# Interface edits in a nanobody against a MaoC-like domain-containing protein

The target is a MaoC-like domain-containing protein from Pseudomonadota.

Target sequence: MTLALVPYPPQVELTCGPVTSLDLALFAAASGDHNLLHLDPAAAQAAGFDRPVVHGMLTMAYTARLCSSHFGAGSVRALQTRFTGVAKLGDTVKIEARLARMEGAQAVYELSARAQGGGELMAGTARIERRSAA

Starting nanobody, numbered sequentially along the chain: QVQLVESGGGMVQPGGSLRLSCAASGFTFSRNTMSWVRRAPGKGPEWVSTISYDGESTSYADSVKGRFTISRDNAKNTLYLQMNSLKPEDTALYYCATYDVSGDDDEDHWGQGTQVTVSS

Modelled complex:
Amino acid sequence: MTLALVPYPPQVELTCGPVTSLDLALFAAASGDHNLLHLDPAAAQAAGFDRPVVHGMLTMAYTARLCSSHFGAGSVRALQTRFTGVAKLGDTVKIEARLARMEGAQAVYELSARAQGGGELMAGTARIERRSAA
Amino acid sequence: QVQLVESGGGMVQPGGSLRLSCAASGFTFSRNTMSWVRRAPGKGPEWVSTISYDGESTSYADSVKGRFTISRDNAKNTLYLQMNSLKPEDTALYYCATYDVSGDDDEDHWGQGTQVTVSS
């Protein structure tokens, strides 16, 4: 018997980084966020950080990449996130999505991102709906 | 038309290893997430592992973590499952599967399966 639907994975993950100076420079150019906190070690140190700070929106982009890579961009119906911490140059960022529940045809995944060795960077939810067999 | 053809199954003793392959055609393999799913005798389908379209994100069922490794070669349109430290509980028909392929239809696609039998 051939099955119609692939089961939703109970969790998926993506590891990004270590974040390089080139990564931050490219993101700054693409996003328009040229704040020296992200680009210049001296500016970061003056602001109280030991290394340049990774853009919060870059960690959001990693989260979107996890969802689109595993589920396809067309299946992502909603993505809601909030920033809860900061990563620094050289950090590795682990993104996880854990299946929390089904709501009708939608799978609801709880999202988190964490820096290696440390704190939470982001939390949120994704709503995934695969197209059904016609 | 989408085709997924699994191979590499066989009979092996507990503790042994096998490498499954899945040849894909009829769609843009490098743009699609791929999964391995297995069906043991008398049981429904069990998700085993998933790999993102670019190979950067993987996930595994708890029952196979540390023993199985999913990988893909987008240049060869081939999905792999390296299975080490095999147990009798791993005996099943193993399918590769993909989600909604772009531009064609709204359904998952499955291969015919390749049998893995772990017995002493």

All structures and effects on binding are computational predictions, not measurements.

## 1. Tyr99Asn

The starting nanobody is the first incumbent, and its CDR3 residue Tyr99 lies against target Arg130. With asparagine there, the design ranks worse. It cannot be placed reliably on the target, which suggests that a small amide cannot replace the ring's broad surface.

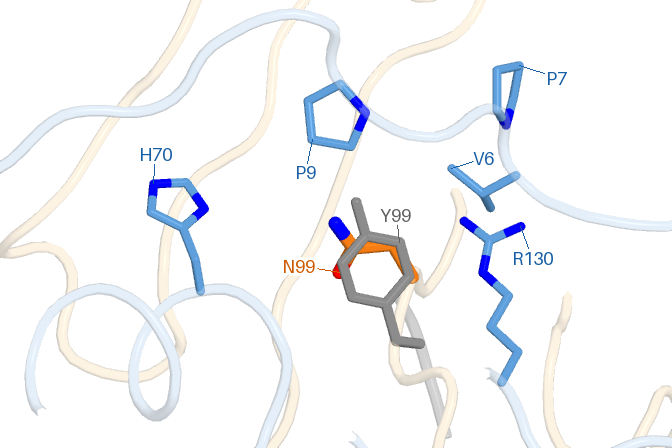
Tyr99Asn, with the old side chain in gray, the new one in orange, and target Val6, Pro7, Pro9, His70 and Arg130 in blue. These views use one predicted model apiece and draw its polar contacts as dashes; some don't hold up in repeat predictions, and the text doesn't count them.

## 2. Thr58Arg

Thr58, in CDR2, only grazes target Glu13. The ranking is essentially unchanged, and the incumbent stays. Binder Ser59 gains a hydrogen bond to the Glu13 backbone, but the arginine remains peripheral and forms no salt bridge.

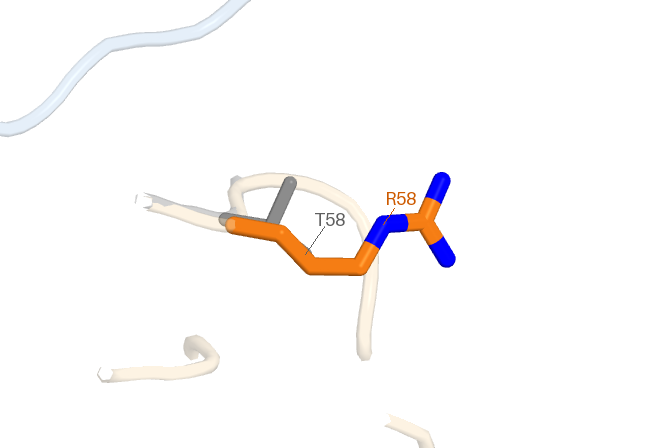
Thr58Arg, with no target residue near enough to draw.

## 3. Asp108Tyr

In CDR3, Asp108 rests against target Leu5 and Val6 and hydrogen-bonds to the Val6 backbone. The tyrosine design is inferior by the score. Its placement is uncertain, but a bulky ring probably cannot reproduce aspartate's short polar link to the main chain.

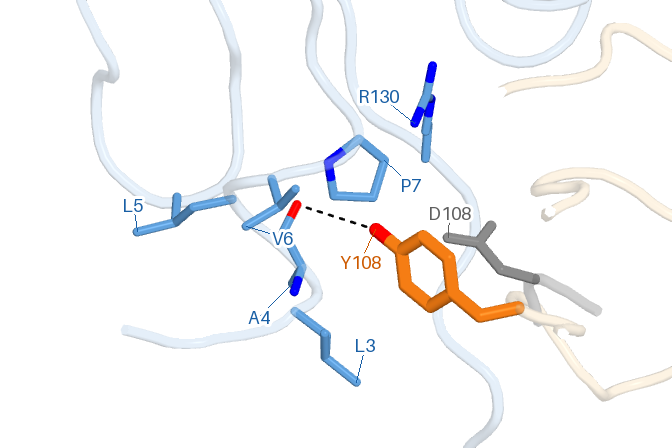
Asp108Tyr beside target Leu3 to Pro7 and Arg130.

## 4. Ser35Asp + Asp100Gly + Asp108Leu

Ser35 in CDR1 brushes target Val6. In CDR3, Asp100 forms a salt bridge with target Arg131, while Asp108 holds target Leu5 and Val6. Together the edits rank worse and give no dependable pose. Losing two interacting carboxylates could be responsible, as could a new charge beside hydrophobic Val6.

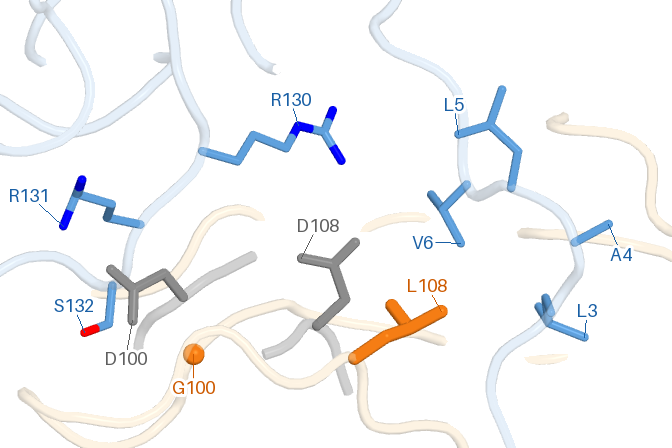
Asp108Leu and Asp100Gly with target Leu3 to Val6 and Arg130 to Ser132.

## 5. Ser57Asn

Ser57 in CDR2 hydrogen-bonds to target His70 and the Glu13 backbone, and contacts target Leu14. Asparagine ranks worse, leaving the binding mode unresolved. Since both side chains are polar, size is the likely difficulty: a small hydroxyl may fit between the target's strand and helix where an amide does not.

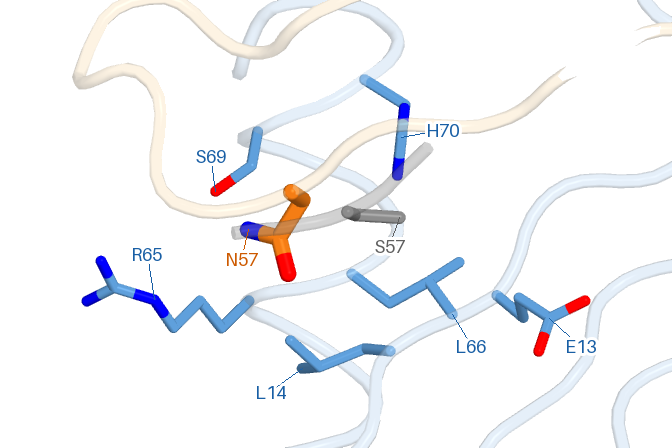
Ser57Asn among target Glu13, Leu14, Ser69 and His70.

## 6. Asp105Met + Asp106Ala

Of these CDR3 residues, Asp105 has no lasting partner and Asp106 pairs with target Arg131. The design ranks about level with the incumbent and is not kept. Both new side chains skim the target's C-terminal end. Among other shifts, binder Asp108 gains a salt bridge to target Arg130 and binder Val101 meets target Phe71, perhaps offsetting the lost ion pair.

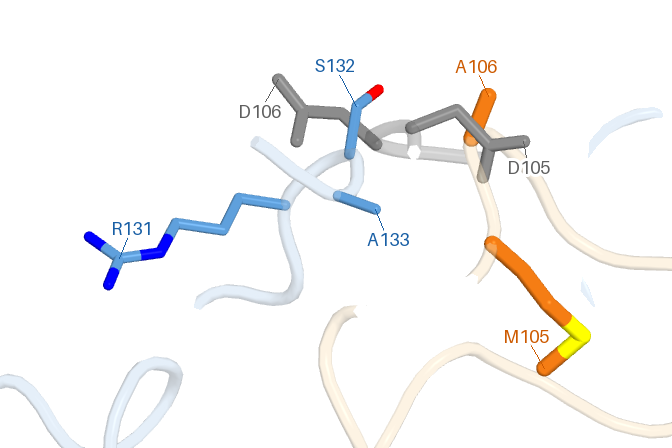
Asp106Ala and Asp105Met near target Arg131, Ser132 and Ala133.

## 7. Thr33Ala

Thr33 in CDR1 sits against target His70 and hydrogen-bonds to the backbone of target Ser69 and His70. Alanine ranks better, and this design becomes the incumbent.

Ala33 keeps the His70 contact without those bonds. Binder Thr50 loses touch with His70, but binder Ser52 now reaches it, Tyr53 forms a backbone-to-backbone hydrogen bond with target Ser69, and Ala97 meets target Val6. The smaller side chain plausibly lets CDR2 settle against the helix.

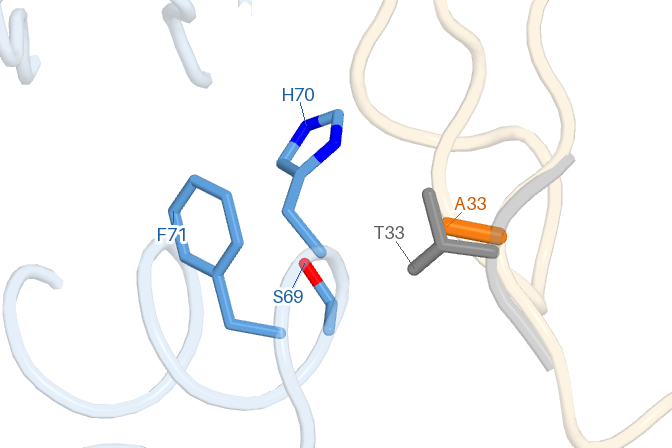
Thr33Ala facing target Ser69, His70 and Phe71.

## 8. Ser57Met + His109Leu

Ser57 still links target Glu13 and His70, whereas His109 in CDR3 has only a glancing contact with target Val6. This design ranks far worse and has no trustworthy pose. Methionine's bulk and missing hydroxyl would fit the result of design 5, although Leu109 may contribute.

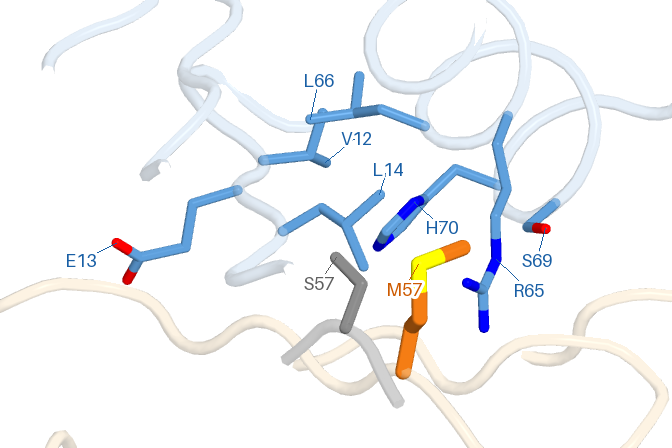
Ser57Met with target Val12 to Leu14, Ser69 and His70.

## 9. Thr28Ile

Thr28 in CDR1 makes no sustained contact with the target. The isoleucine design is superior by the score and takes over as incumbent. Ile28 has no steady partner either, so the contacts do not explain the gain.

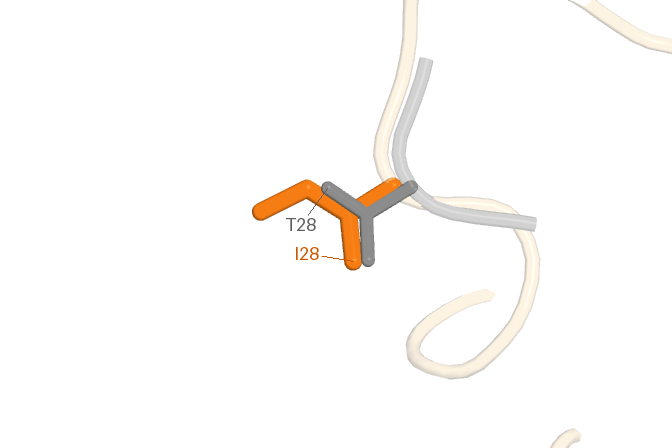
Thr28Ile, with no target residue within drawing range.

## 10. Tyr53Ser

Tyr53 in CDR2 leans on target Ser69, and their backbones share a hydrogen bond. Serine ranks worse. The bond survives but the packing disappears, suggesting that close contact with Ser69 matters in addition to the main-chain link.

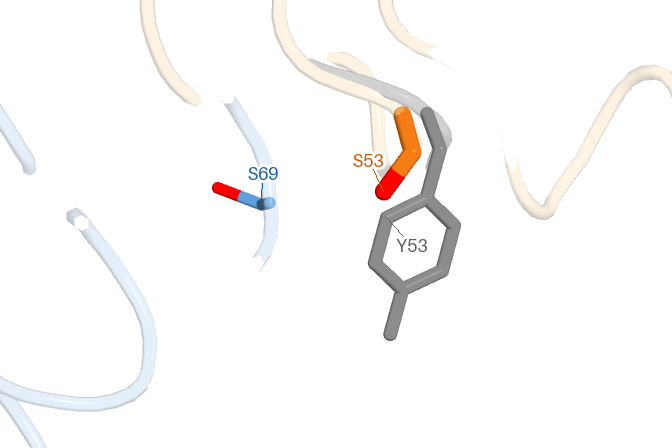
Tyr53Ser next to target Ser69.

## 11. Ile51Thr + Thr58His + Tyr99Asp

In CDR2, Ile51 and Thr58 lightly touch target His70 and Glu13, respectively, while Tyr99 now contacts target Val6, Phe71 and Arg130. The combination is far inferior by the score, and no reliable complex emerges. Putting a carboxylate in the ring's partly hydrophobic surroundings is a plausible cause, though not an isolated one.

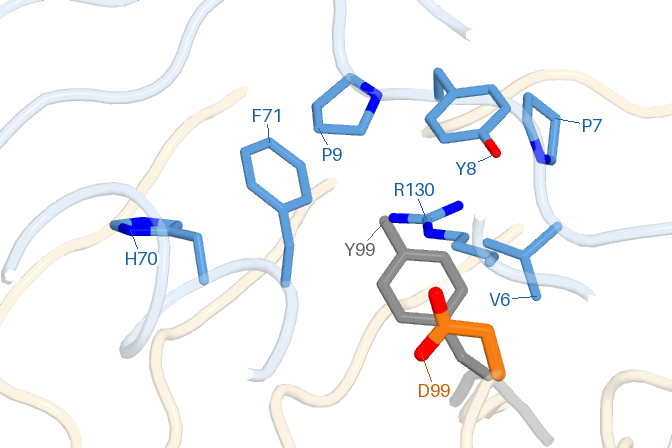
Tyr99Asp amid target Val6 to Pro9, His70, Phe71 and Arg130.

## 12. Arg31Asp + Tyr53Asn + Asp104Glu

Arg31 in CDR1 and Asp104 in CDR3 lack stable partners, and Tyr53 engages target Ser69. The design ranks better, so all three edits are carried forward.

Asn53 keeps both the backbone bond and the packing that serine lost, so a ring appears unnecessary here. Asp31 and Glu104 stay off the interface. The contacts do not reveal which edit brings the gain.

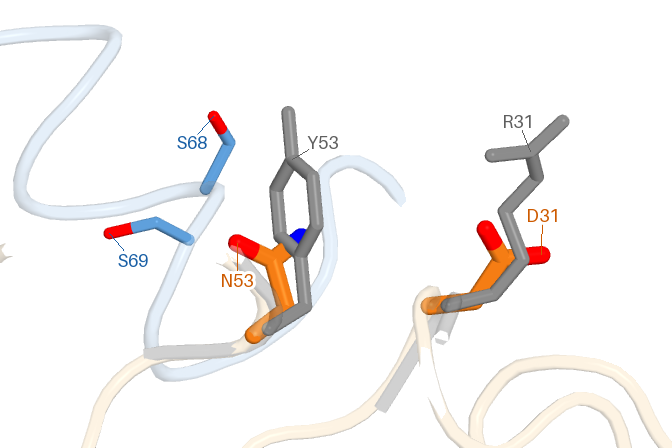
Tyr53Asn and Arg31Asp with target Ser68 and Ser69.

## 13. Ser52Val

Ser52 in CDR2 nestles against target Ser69 and His70. With valine, the design ranks far worse. Val52 touches the same residues, but binder Asn53 loses its hold on Ser69 and binder Ser57 loses its hydrogen bond to His70. The branched side chain probably wedges the loop away from the helix, a cost that new packing elsewhere does not repay.

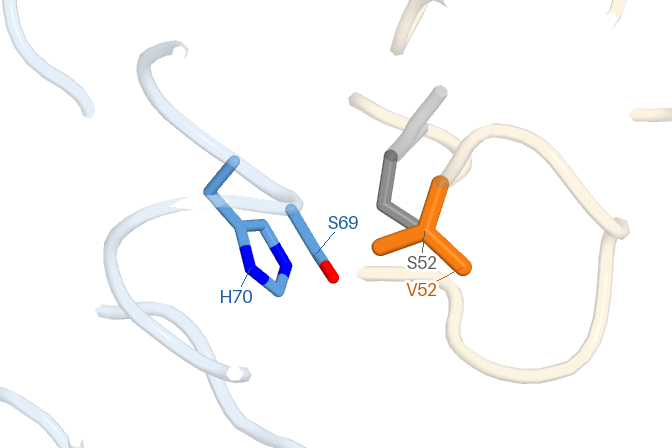
Ser52Val against target Ser69 and His70.

## 14. Ile51Met + Tyr99Arg + Asp108Phe

Ile51 grazes target His70, Tyr99 contacts target Arg130 and bonds to the Arg131 backbone, and Asp108 grips target Leu5 and Val6. By the score, the result is far inferior.

Met51 remains marginal, Arg99 brings a positive charge close to Arg130, and Phe108 only brushes Val6, without the hydrogen bond. Other binder contacts with target Val6 and Pro7 also vanish. Charge repulsion and a looser hold on the target's N-terminal loop are both likely contributors.

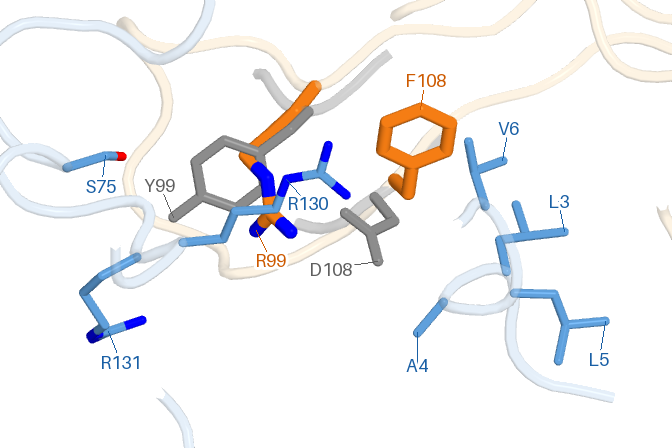
Tyr99Arg and Asp108Phe with target Leu3 to Val6, Arg130 and Arg131.

## 15. Ser52Arg + Ser59Gly + Tyr99Phe

Ser52 adjoins target Ser69 and His70, Ser59 in CDR2 bonds to the target Gln11 backbone and touches Val12, and Tyr99 engages target Arg130 and Arg131. This design ranks far worse and cannot be positioned with confidence. Arginine may crowd the helix, while the other edits each remove a hydroxyl that probably bonds to the target's backbone.

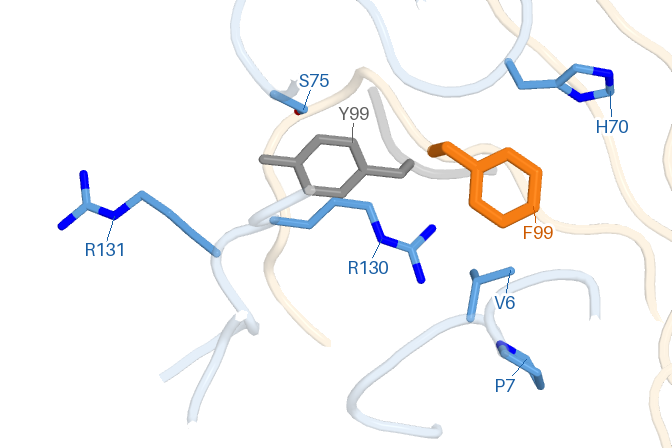
Tyr99Phe overlaid on the incumbent's pose, with target Val6, Pro7, His70, Arg130 and Arg131.

## 16. Ile28Thr + Ser102Asn

Neither Ile28 in CDR1 nor Ser102 in CDR3 touches the target consistently. The ranking hardly moves, and the incumbent is retained. The new residues also lack steady contacts. Because this reverses design 9 without evident cost, either the benefit of Ile28 depends on context or Asn102 compensates.

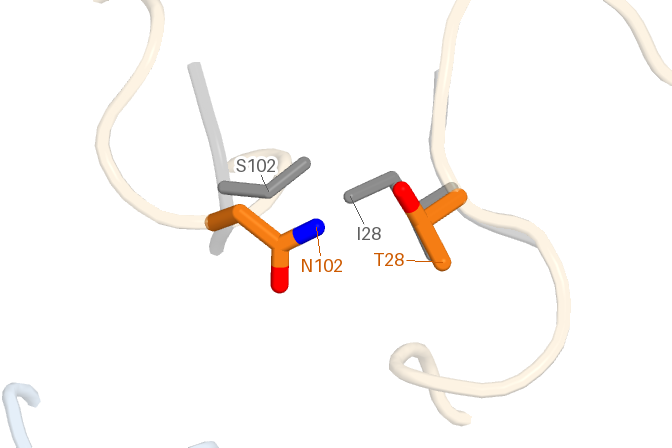
Ser102Asn and Ile28Thr, with no target residue close enough to show.

## 17. Asp54Ile + Ser102Asn

Asp54 in CDR2 just reaches target Ser69, and Ser102 has no regular partner. The pair ranks better and becomes the incumbent. Neither new residue holds a target contact, and binder Asp106 no longer rests against target Arg131, so the interface offers no clear reason for the gain.

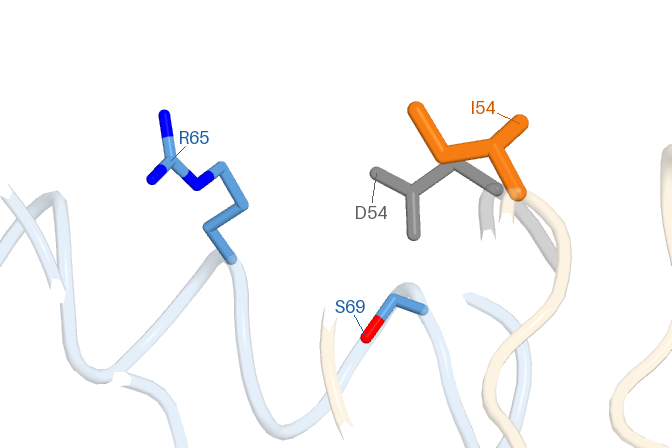
Asp54Ile with target Arg65 and Ser69.

## 18. Thr50Glu + Asn53Leu + Asp108Tyr

Thr50 in CDR2 contacts target Pro9, Asn53 bonds to target Ser69, and Asp108 holds target Leu5 and Val6. The design ranks far worse.

In a shifted pose, Glu50 forms a salt bridge with target Arg130 and Tyr108 pairs its backbone with that of target Arg131. However, the hydrogen bonds to Ser69 and Val6 are lost, as is binder Tyr99's contact with Arg130. The new interactions apparently cannot replace the original ones.

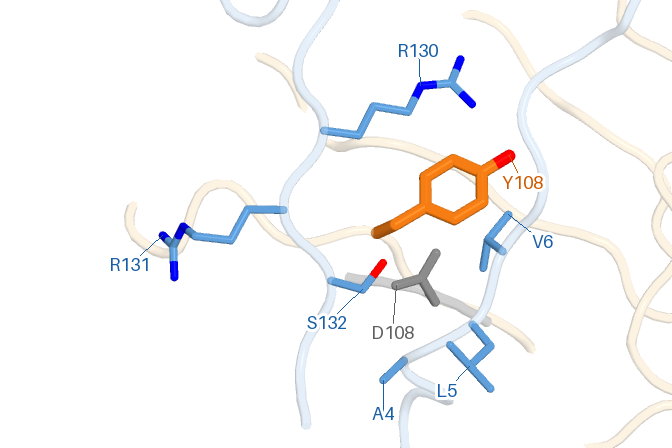
Asp108Tyr with target Ala4 to Val6 and Arg130 to Ser132.

## The best design and what the target favors

Design 17 is the best overall. It carries Thr28Ile + Arg31Asp + Thr33Ala + Tyr53Asn + Asp54Ile + Ser102Asn + Asp104Glu, ranks far better than the start, and has a confidently predicted interface.

Final sequence: QVQLVESGGGMVQPGGSLRLSCAASGFIFSDNAMSWVRRAPGKGPEWVSTISNIGESTSYADSVKGRFTISRDNAKNTLYLQMNSLKPEDTALYYCATYDVNGEDDEDHWGQGTQVTVSS

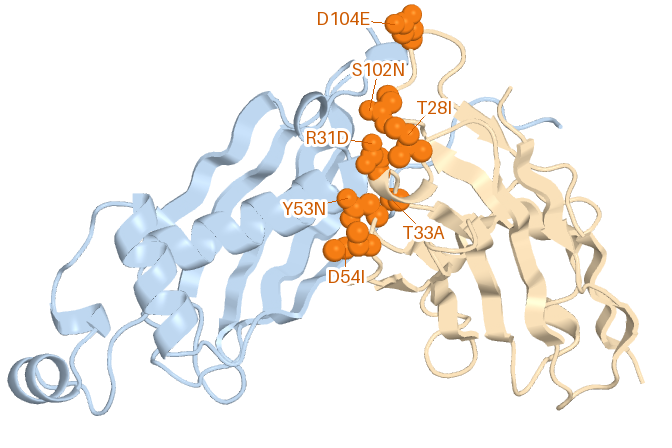
The final complex, with the target in pale blue, the binder in pale orange and side chains that differ from the start as orange spheres.

At the target helix bearing Ser69 and His70, the predictions favor small binder residues: alanine at 33 and serine at 52 and 57. Position 53 does best when it keeps both packing and a backbone bond with Ser69, as asparagine and tyrosine do. Binder Ser57 and Ser59 bond to the neighboring target strand, and Glu56 pairs with target Arg65.

Toward the target's termini, the predictions favor Tyr99 against target Arg130 and Asp108 at the target Val6 backbone. Framework Val37, Pro45, Trp47 and Trp110 supply hydrophobic contacts along the target's N-terminal loop, although no edit tests them.

For predicted binding, the changes to avoid are added bulk at binder positions 52 and 57, loss of the tyrosine at 99, and aromatic or hydrophobic residues at 108. Peripheral positions such as 28, 31, 54, 102 and 104 accept edits, but their contacts do not account for the accompanying gains.